# Side-chain swaps in an antibody against a stress-response A/B barrel protein

The target was a stress-response A/B barrel domain-containing protein from the fungal group leotiomyceta. The sequence used may represent one domain of it.

Target sequence: MTTTGVMHLVLFKLKDSLTEEQVKEFCDDMLALKSLCVHHETREPYIINSSGGRDNSPEGAQGGFTHGFVVEFSNEEQRDYYVFKDPAHQAFVKKNSPRFDDVRVLDYTKSVY

Starting antibody Fv: VH: QVQLQESGPGLVKPSETLSLTCTVSGFEKDMGFYHWVRQAPGKGLEWLGVIRIYFKPRYNTPFTSRLTISVDTSKNQFSLKLSSVTAADTAVYYCARSLYQPIGHWGQGTLVTVSS VL: EIVLTQSPDFQSVTPKEKVTITCRASQSISRYLHWYQQKPDQSPKLLIKHASELVSGIPSRFSGSGSGTDFTLTINSLEAEDAATYYCQQSLDRIRTFGQGTKLEIK

Computed backbone of the complex, before any changes:
Amino acid sequence: MTTTGVMHLVLFKLKDSLTEEQVKEFCDDMLALKSLCVHHETREPYIINSSGGRDNSPEGAQGGFTHGFVVEFSNEEQRDYYVFKDPAHQAFVKKNSPRFDDVRVLDYTKSVY
Amino acid sequence: QVQLQESGPGLVKPSETLSLTCTVSGFEKDMGFYHWVRQAPGKGLEWLGVIRIYFKPRYNTPFTSRLTISVDTSKNQFSLKLSSVTAADTAVYYCARSLYQPIGHWGQGTLVTVSS
Amino acid sequence: EIVLTQSPDFQSVTPKEKVTITCRASQSISRYLHWYQQKPDQSPKLLIKHASELVSGIPSRFSGSGSGTDFTLTINSLEAEDAATYYCQQSLDRIRTFGQGTKLEIK
Repeated sequence: MTTTGVMHLVLFKLKDSLTEEQVKEFCDDMLALKSLCVHHETREPYIINSSGGRDNSPEGAQGGFTHGFVVEFSNEEQRDYYVFKDPAHQAFVKKNSPRFDDVRVLDYTKSVY
Repeated sequence: QVQLQESGPGLVKPSETLSLTCTVSGFEKDMGFYHWVRQAPGKGLEWLGVIRIYFKPRYNTPFTSRLTISVDTSKNQFSLKLSSVTAADTAVYYCARSLYQPIGHWGQGTLVTVSS
Repeated sequence: EIVLTQSPDFQSVTPKEKVTITCRASQSISRYLHWYQQKPDQSPKLLIKHASELVSGIPSRFSGSGSGTDFTLTINSLEAEDAATYYCQQSLDRIRTFGQGTKLEIK
């Protein structure tokens, strides 16, 4: 058993003007990527885990970001495919980019410091 | 392989808007980063800005009021508009692409002269 | 803004000598520093990525080192074809910047 996955952390600053229903749709779309993203060679889903939610940090250090998501991949190749090539991810961004004002990303390989 | 080609007028009058287009082979197939970089005659490279499809562009600080970078996915193109030009904007303009961080693919560049 | 300062601005060099070019960042940029070569009337060409990773197809006489604020490009045995201008560029910040350039000429 290995724990050397790649973690993809994404913070979104969703527009204040969105309704609660639009926020829910955004989040549902983001979480649905786990099932919608399939690798072009294997035709199989490759996202190991995905989770996310609305910021509730008490420290005031969120910098205006409203929502955070964590996506887990087995390796860098699958993360790179997701980020640059995956058509379901691209469709998500195309549909949902009018709904956020900013995005911040940090990626790491587990246990690499 | 990705190929980039700049196009647009080589001569622009002072105070007008400089407008350039970069045509990219396979543009909509990936979510790479697309840059504009310029080089005044005899001078160094100056980074102007970057765009990633569907995301807001980022501009170098001196240009935030004059520069617009935009995308037309139906034509596999991204564009530069620089308003209120002066002779100081005379340069070779490059479009370029980065995928992972370093800028690995460059167009051949196009000279734009700002002159009366 | 992250300012990159290269040294020297210009150097006249003899073939087969070792050449060292430095790049200093105004704040730490970790290893997010890249080196480019530009020959006259040509587009820039990526040589070194992430401070020290040699790009495929680039001759092994080129090497890079450094982290944080101080970086070095080394050409161990200069060849005539290496006459060019060299630029460093940082990618830590969303707003990228280039150094002012270092021009190498062959004596």

The site spanned helices and strands of the target. Its helical part included Asp80, Val83, Phe84, Lys85, Gln90, Val93, Lys94 and Ser97, and a loop bearing Phe100 led into a strand running from Asp101 to Val105. Residues are numbered sequentially along each chain, not by an antibody scheme.

All structures and binding effects described here, however plausible, were computed rather than measured. Each variant was compared with the baseline, the best design up to that point, and a swap was carried forward only if it improved predicted binding.

## 1. Heavy-chain Lys56Leu

Heavy-chain Lys56, in CDR-H2, formed a salt bridge with target Asp101 but lay near the positive target Lys15. The modeled complex suggested that Lys56Leu did not appreciably change binding. Leucine only grazed Asp101, so the loss of an attraction may have been offset by relief from a repulsion.

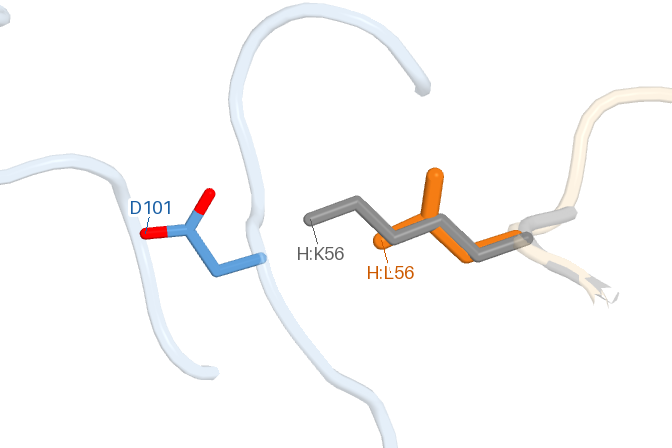
Heavy-chain Lys56Leu, with the old side chain in gray, the new one in orange and target Asp101 in blue. In every panel, a dashed line is a polar contact in that particular model; some don't hold up in repeat predictions, and the text doesn't count them.

## 2. Heavy-chain Leu99Gly

Heavy-chain Leu99, in CDR-H3, rested against target Phe84. The prediction was that binding would improve if Leu99Gly were made, and this variant became the baseline. Glycine made little contact with Phe84, but heavy-chain Phe33 now packed against that ring. Removing the leucine probably made room for the two aromatic residues to meet.

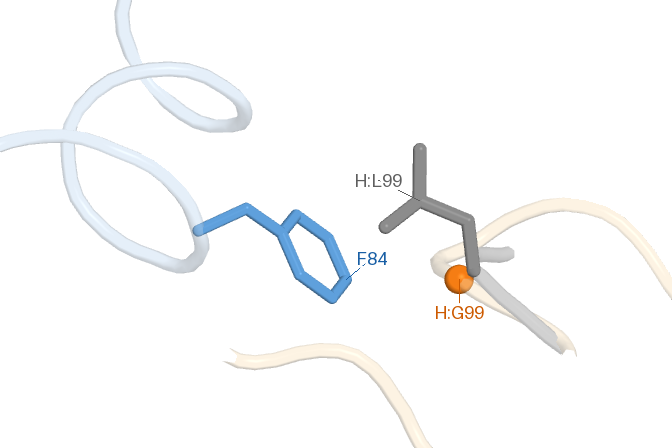
Heavy-chain Leu99Gly beside target Phe84.

## 3. Heavy-chain Arg52Asn

Heavy-chain Arg52, in CDR-H2, donated a hydrogen bond to the backbone of target Val83. Incorporating Arg52Asn was predicted to reduce affinity greatly. The antibody could not be placed reliably on the target, so no new contacts could be assigned. The shorter asparagine may have given up the bond without supplying anything in return.

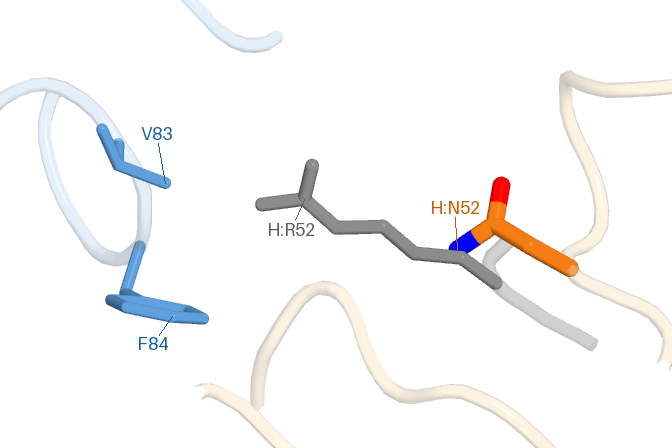
Heavy-chain Arg52Asn with target Val83 and Phe84.

## 4. Light-chain Arg94Met

Light-chain Arg94, in CDR-L3, made a salt bridge to target Asp102 and a hydrogen bond to the backbone of target Val103, while lying near the like-charged target Arg104. The antibody with Arg94Met was a far weaker predicted hit than the baseline. No dependable binding arrangement emerged. Methionine is long but has neither a charge nor a side-chain hydrogen-bond donor, so it presumably could not replace either favorable interaction.

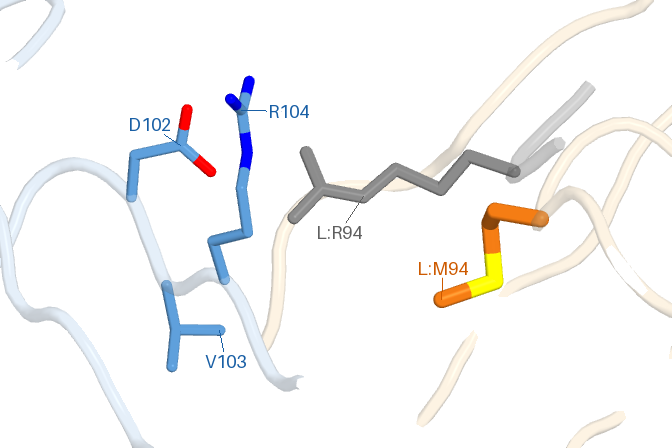
Light-chain Arg94Met with target Asp102, Val103 and Arg104.

## 5. Heavy-chain Arg52Lys

Heavy-chain Arg52Lys kept the positive charge of the residue that bonded to the target Val83 backbone. For this antibody, the swap hindered modeled binding. Lysine only brushed Val83, and heavy-chain Phe33 lost its packing against target Phe84. Charge alone apparently could not substitute for the reach and bonding geometry of arginine.

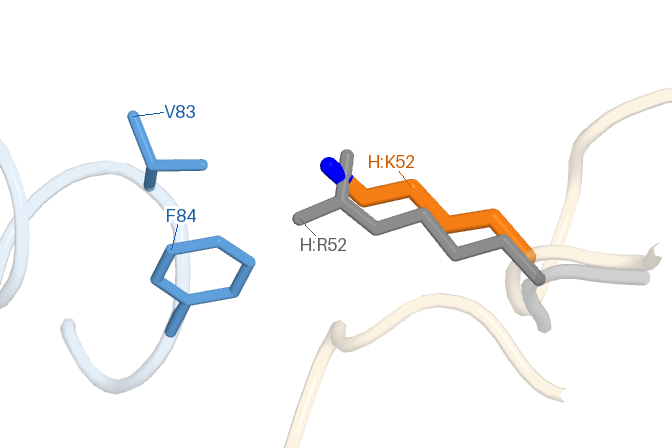
Heavy-chain Arg52Lys near target Val83 and Phe84.

## 6. Heavy-chain Tyr100Lys

In the baseline, heavy-chain Tyr100 of CDR-H3 lay against target Phe84. Introducing Tyr100Lys increased the computed affinity, and the swap joined Leu99Gly in the baseline. Lysine packed against target Asp80, suggesting that a flexible, positive side chain suited this acidic spot better than an aromatic ring did.

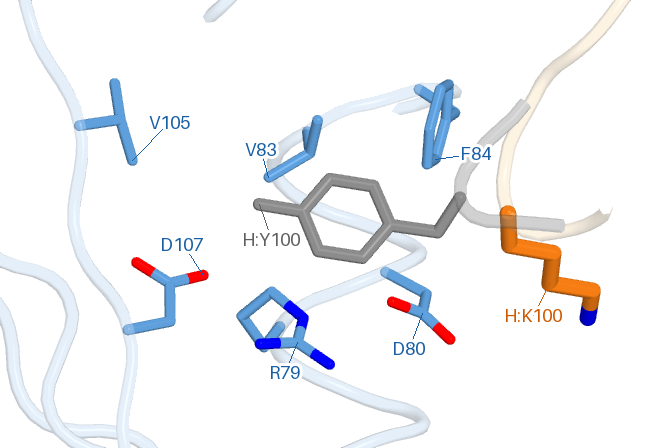
Heavy-chain Tyr100Lys among target residues including Asp80, Val83 and Phe84.

## 7. Heavy-chain Arg58His

Heavy-chain Arg58, in CDR-H2, formed a salt bridge with target Asp102. The modeled complex suggested that Arg58His left binding about where it was. Histidine scarcely reached Asp102. The bridge seemed dispensable, perhaps because light-chain Arg94 also paired with that aspartate.

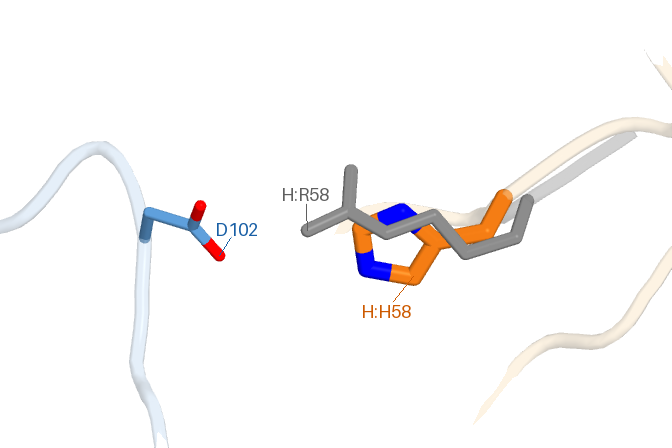
Heavy-chain Arg58His beside target Asp102.

## 8. Heavy-chain Arg52Asn

Heavy-chain Arg52Asn was repeated on the baseline containing Tyr100Lys, where the arginine still bonded to the target Val83 backbone. If the swap were made here, binding would be severely compromised, according to the prediction. Asparagine held no lasting contact with the target. Heavy-chain Phe33 also lost its packing on target Phe84, as did heavy-chain Phe55 on target Val103, implying a disturbance across two loops.

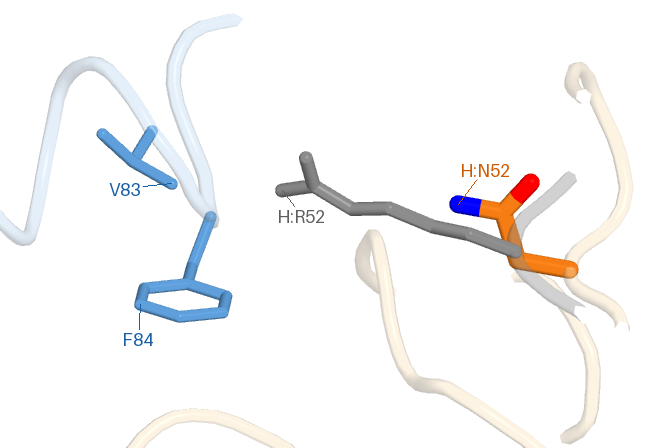
Heavy-chain Arg52Asn alongside target Val83 and Phe84.

## 9. Light-chain Asp93Asn

Light-chain Asp93, in CDR-L3, had no persistent contact with the target. Incorporating Asp93Asn was not predicted to alter affinity appreciably. Asparagine gained a hydrogen bond to target Arg104, but losing a negative charge near that arginine may have canceled the benefit.

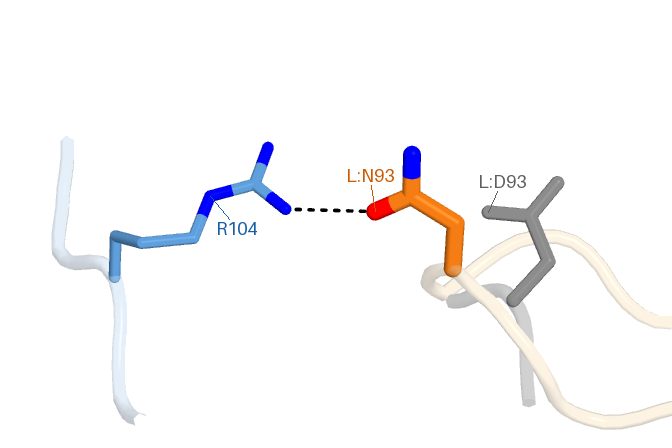
Light-chain Asp93Asn beside target Arg104.

## 10. Heavy-chain Gly32Val

Heavy-chain Gly32, in CDR-H1, made only glancing contact with target Phe84. The antibody with Gly32Val was predicted to be a hit comparable to the baseline. Valine likewise skimmed Phe84. Nearby, heavy-chain Glu28 formed a salt bridge with target Lys85, heavy-chain Asp30 packed against the same lysine, and the heavy-chain Lys29 backbone bonded to target Gln90. Why these additions brought no gain was unclear.

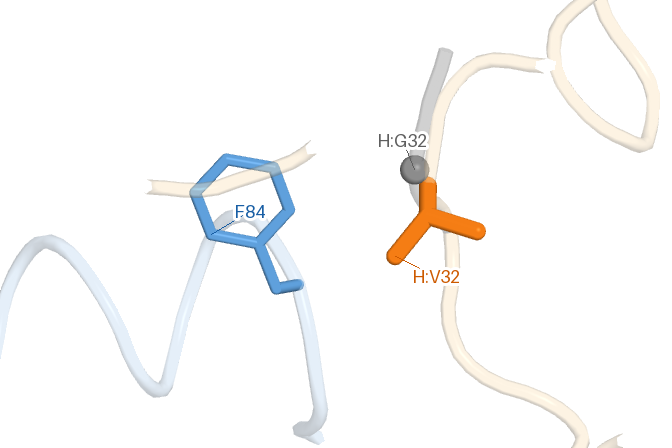
Heavy-chain Gly32Val near target Phe84.

## 11. Heavy-chain Arg52Gly

Heavy-chain Arg52Gly removed the side chain that reached the target Val83 backbone. For this antibody, the swap greatly hindered predicted binding. Glycine did not stably engage the target, and heavy-chain Phe33 no longer packed against target Phe84. The likely cause was the uncompensated loss of both contacts, possibly compounded by a floppier loop.

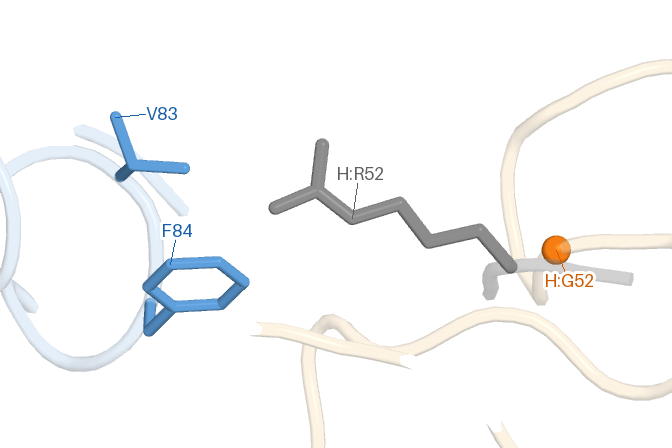
Heavy-chain Arg52Gly with target Val83 and Phe84.

## 12. Heavy-chain Arg52Asp

Heavy-chain Arg52Asp replaced the hydrogen-bond donor to target Val83 with a short, negative side chain. Introducing it increased the computed affinity, and it was carried forward with Leu99Gly and Tyr100Lys.

Aspartate itself only grazed target Val103, but its surroundings changed. Heavy-chain Tyr54 traded packing on target Lys94 for packing on target Phe100 and Val103, and heavy-chain Asp30 settled against target Lys85. Heavy-chain Phe33 and Phe55 lost their packing on target Phe84 and Phe100, respectively. The benefit was probably indirect, with aspartate favoring a CDR-H2 arrangement that seated Tyr54 on the hydrophobic surface.

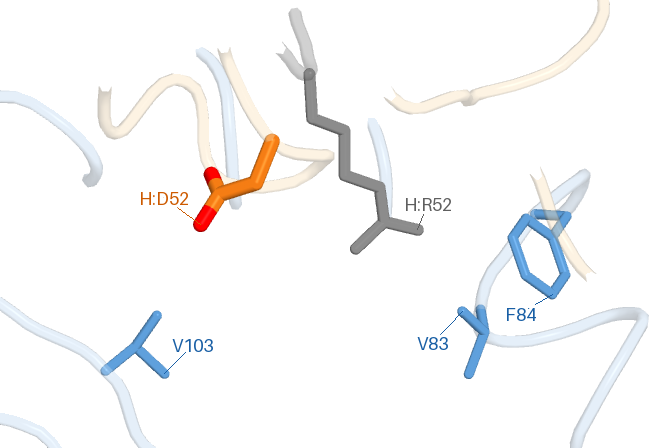
Heavy-chain Arg52Asp with target Val83, Phe84 and Val103.

## 13. Heavy-chain Phe33Pro

Heavy-chain Phe33, in CDR-H1, now touched target Phe84 only lightly. Binding was expected to suffer if Phe33Pro were made. Proline had no sustained target contact, heavy-chain Met31 lost both its backbone hydrogen bond and its packing with Phe84, and heavy-chain Asp30 came away from target Lys85. New packing of heavy-chain Ile53 on target Val83 and Phe84 did not compensate. The constrained backbone of proline probably distorted CDR-H1.

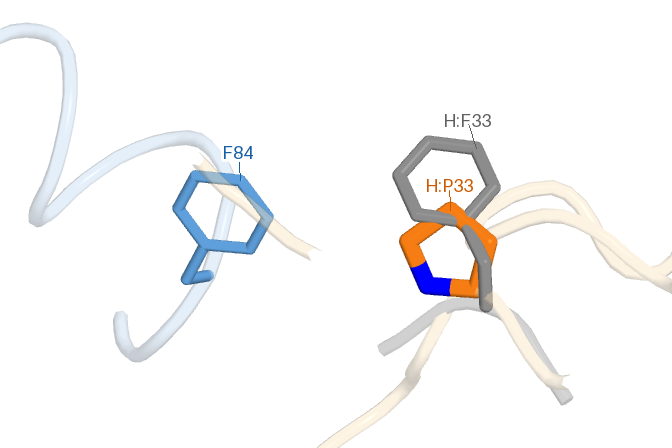
Heavy-chain Phe33Pro beside target Phe84.

## 14. Heavy-chain Lys100Tyr

In this baseline, heavy-chain Lys100 packed against target Asp80 and Phe84 and formed a salt bridge with Asp80. Incorporating Lys100Tyr, which restored the starting residue, was predicted to reduce affinity. Tyrosine kept both packing contacts, and heavy-chain Phe33 returned to Phe84, but the salt bridge was gone. This pointed to charge pairing as the advantage of lysine.

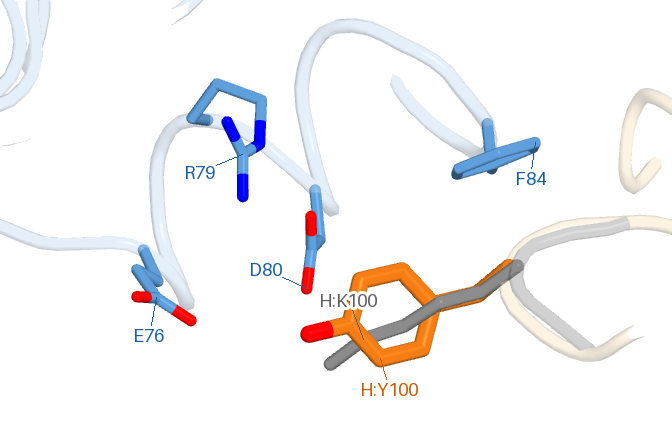
Heavy-chain Lys100Tyr with target Glu76, Arg79, Asp80 and Phe84.

## 15. Heavy-chain Asp52Thr

Heavy-chain Asp52 had only marginal contact with target Val103. The antibody with Asp52Thr was a weaker predicted hit than the baseline. Threonine made no consistent target contact, and the rest of the interface showed no change. The contacts did little to explain the decline, although an effect of aspartate on loop shape remained plausible.

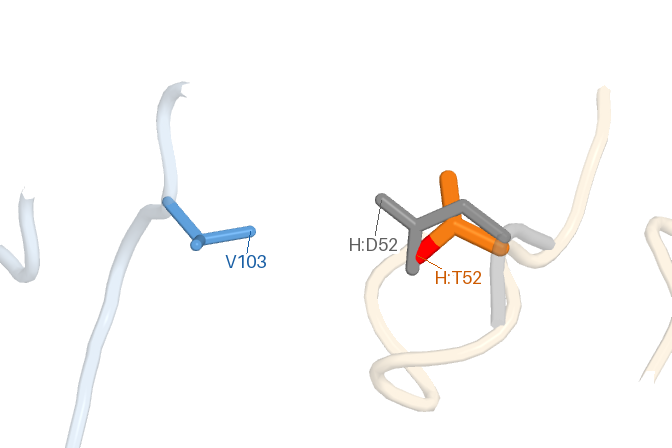
Heavy-chain Asp52Thr near target Val103.

## 16. Light-chain Arg94Glu

Light-chain Arg94Glu reversed the charge of the residue that engaged target Asp102 and the Val103 backbone next to target Arg104. For this antibody, the swap hindered modeled binding. Glutamate formed a salt bridge with Arg104 but gave up both original bonds, and heavy-chain Tyr54 and Lys56 lost hydrogen bonds to target Ser97. Holding Asp102 and Val103 appeared to matter more than turning the nearby repulsion into an attraction.

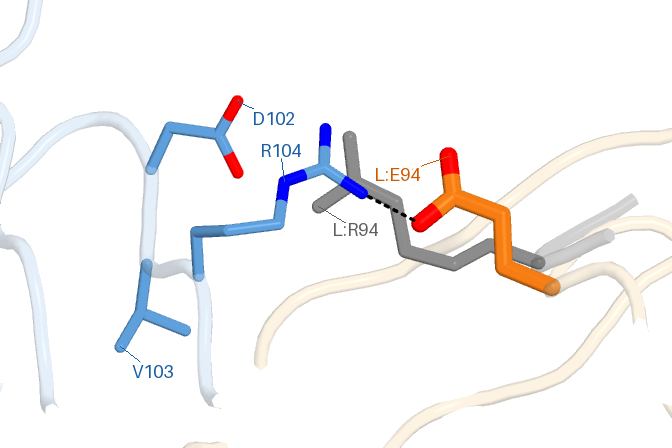
Light-chain Arg94Glu with target Asp102, Val103 and Arg104.

## 17. Heavy-chain Lys29Glu

Heavy-chain Lys29, in CDR-H1, hydrogen-bonded through its backbone to target Gln90. Introducing Lys29Glu left the computed affinity essentially unchanged. Glutamate kept the same bond, and the charge reversal was probably tolerated because that contact did not involve the side chain.

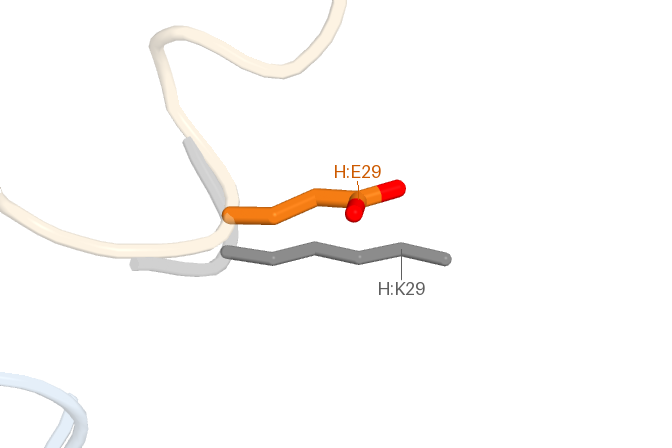
Heavy-chain Lys29Glu, with no target residue close enough to be drawn.

## The final design

The best design was variant 12, which carried heavy-chain Arg52Asp, Leu99Gly and Tyr100Lys with an unchanged light chain. Its predicted binding was far better than that of the starting antibody, and its interface was modeled with confidence.

Final sequence: VH: QVQLQESGPGLVKPSETLSLTCTVSGFEKDMGFYHWVRQAPGKGLEWLGVIDIYFKPRYNTPFTSRLTISVDTSKNQFSLKLSSVTAADTAVYYCARSGKQPIGHWGQGTLVTVSS VL: EIVLTQSPDFQSVTPKEKVTITCRASQSISRYLHWYQQKPDQSPKLLIKHASELVSGIPSRFSGSGSGTDFTLTINSLEAEDAATYYCQQSLDRIRTFGQGTKLEIK

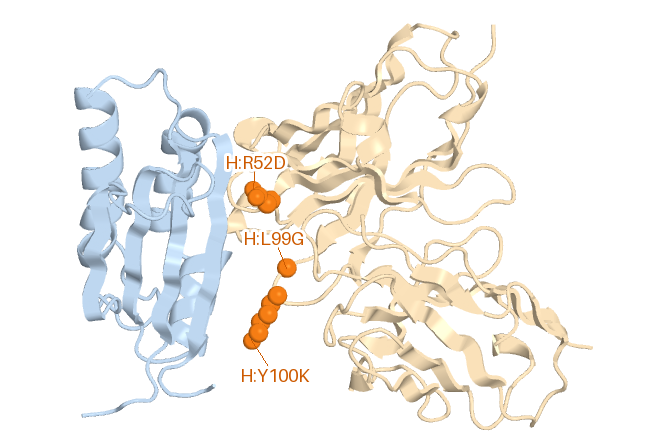
The final complex, with the target in pale blue, the antibody in pale orange and the side chains that differ from the start as orange spheres.

## What this target wants from a binder

The predictions favored positive side chains facing two target aspartates. Lysine at heavy-chain position 100 paired with Asp80, and arginine at light-chain position 94 engaged both Asp102 and the Val103 backbone.

On the hydrophobic surface, the final model relied on aromatic side chains, although no alternatives to them were tried. Heavy-chain Tyr54 covered target Val93, Phe100, Val103 and Val105, while heavy-chain Phe55 lay against target Val93, Lys94 and Ser97. Heavy-chain Lys56 added hydrogen bonds to target Ser97 and Phe100, and heavy-chain residues 29 to 31 held target Phe84, Lys85 and Gln90, partly through backbone bonds.

Two preferences seemed to act through neighboring residues: glycine over leucine at heavy-chain position 99, and aspartate at heavy-chain position 52. Small size alone did not suffice at 52, where asparagine and glycine fell far below arginine, and threonine fell below aspartate.

The predictions also disfavored lysine at heavy-chain position 52, proline at 33 and tyrosine at 100, along with methionine or glutamate at light-chain position 94. Heavy-chain positions 29, 32, 56 and 58 and light-chain position 93 each tolerated the one swap tried, though 56 was tested only in the starting antibody. An added hydrogen bond or salt bridge did not by itself ensure better predicted binding, so a swap is best judged by its effect on the whole interface.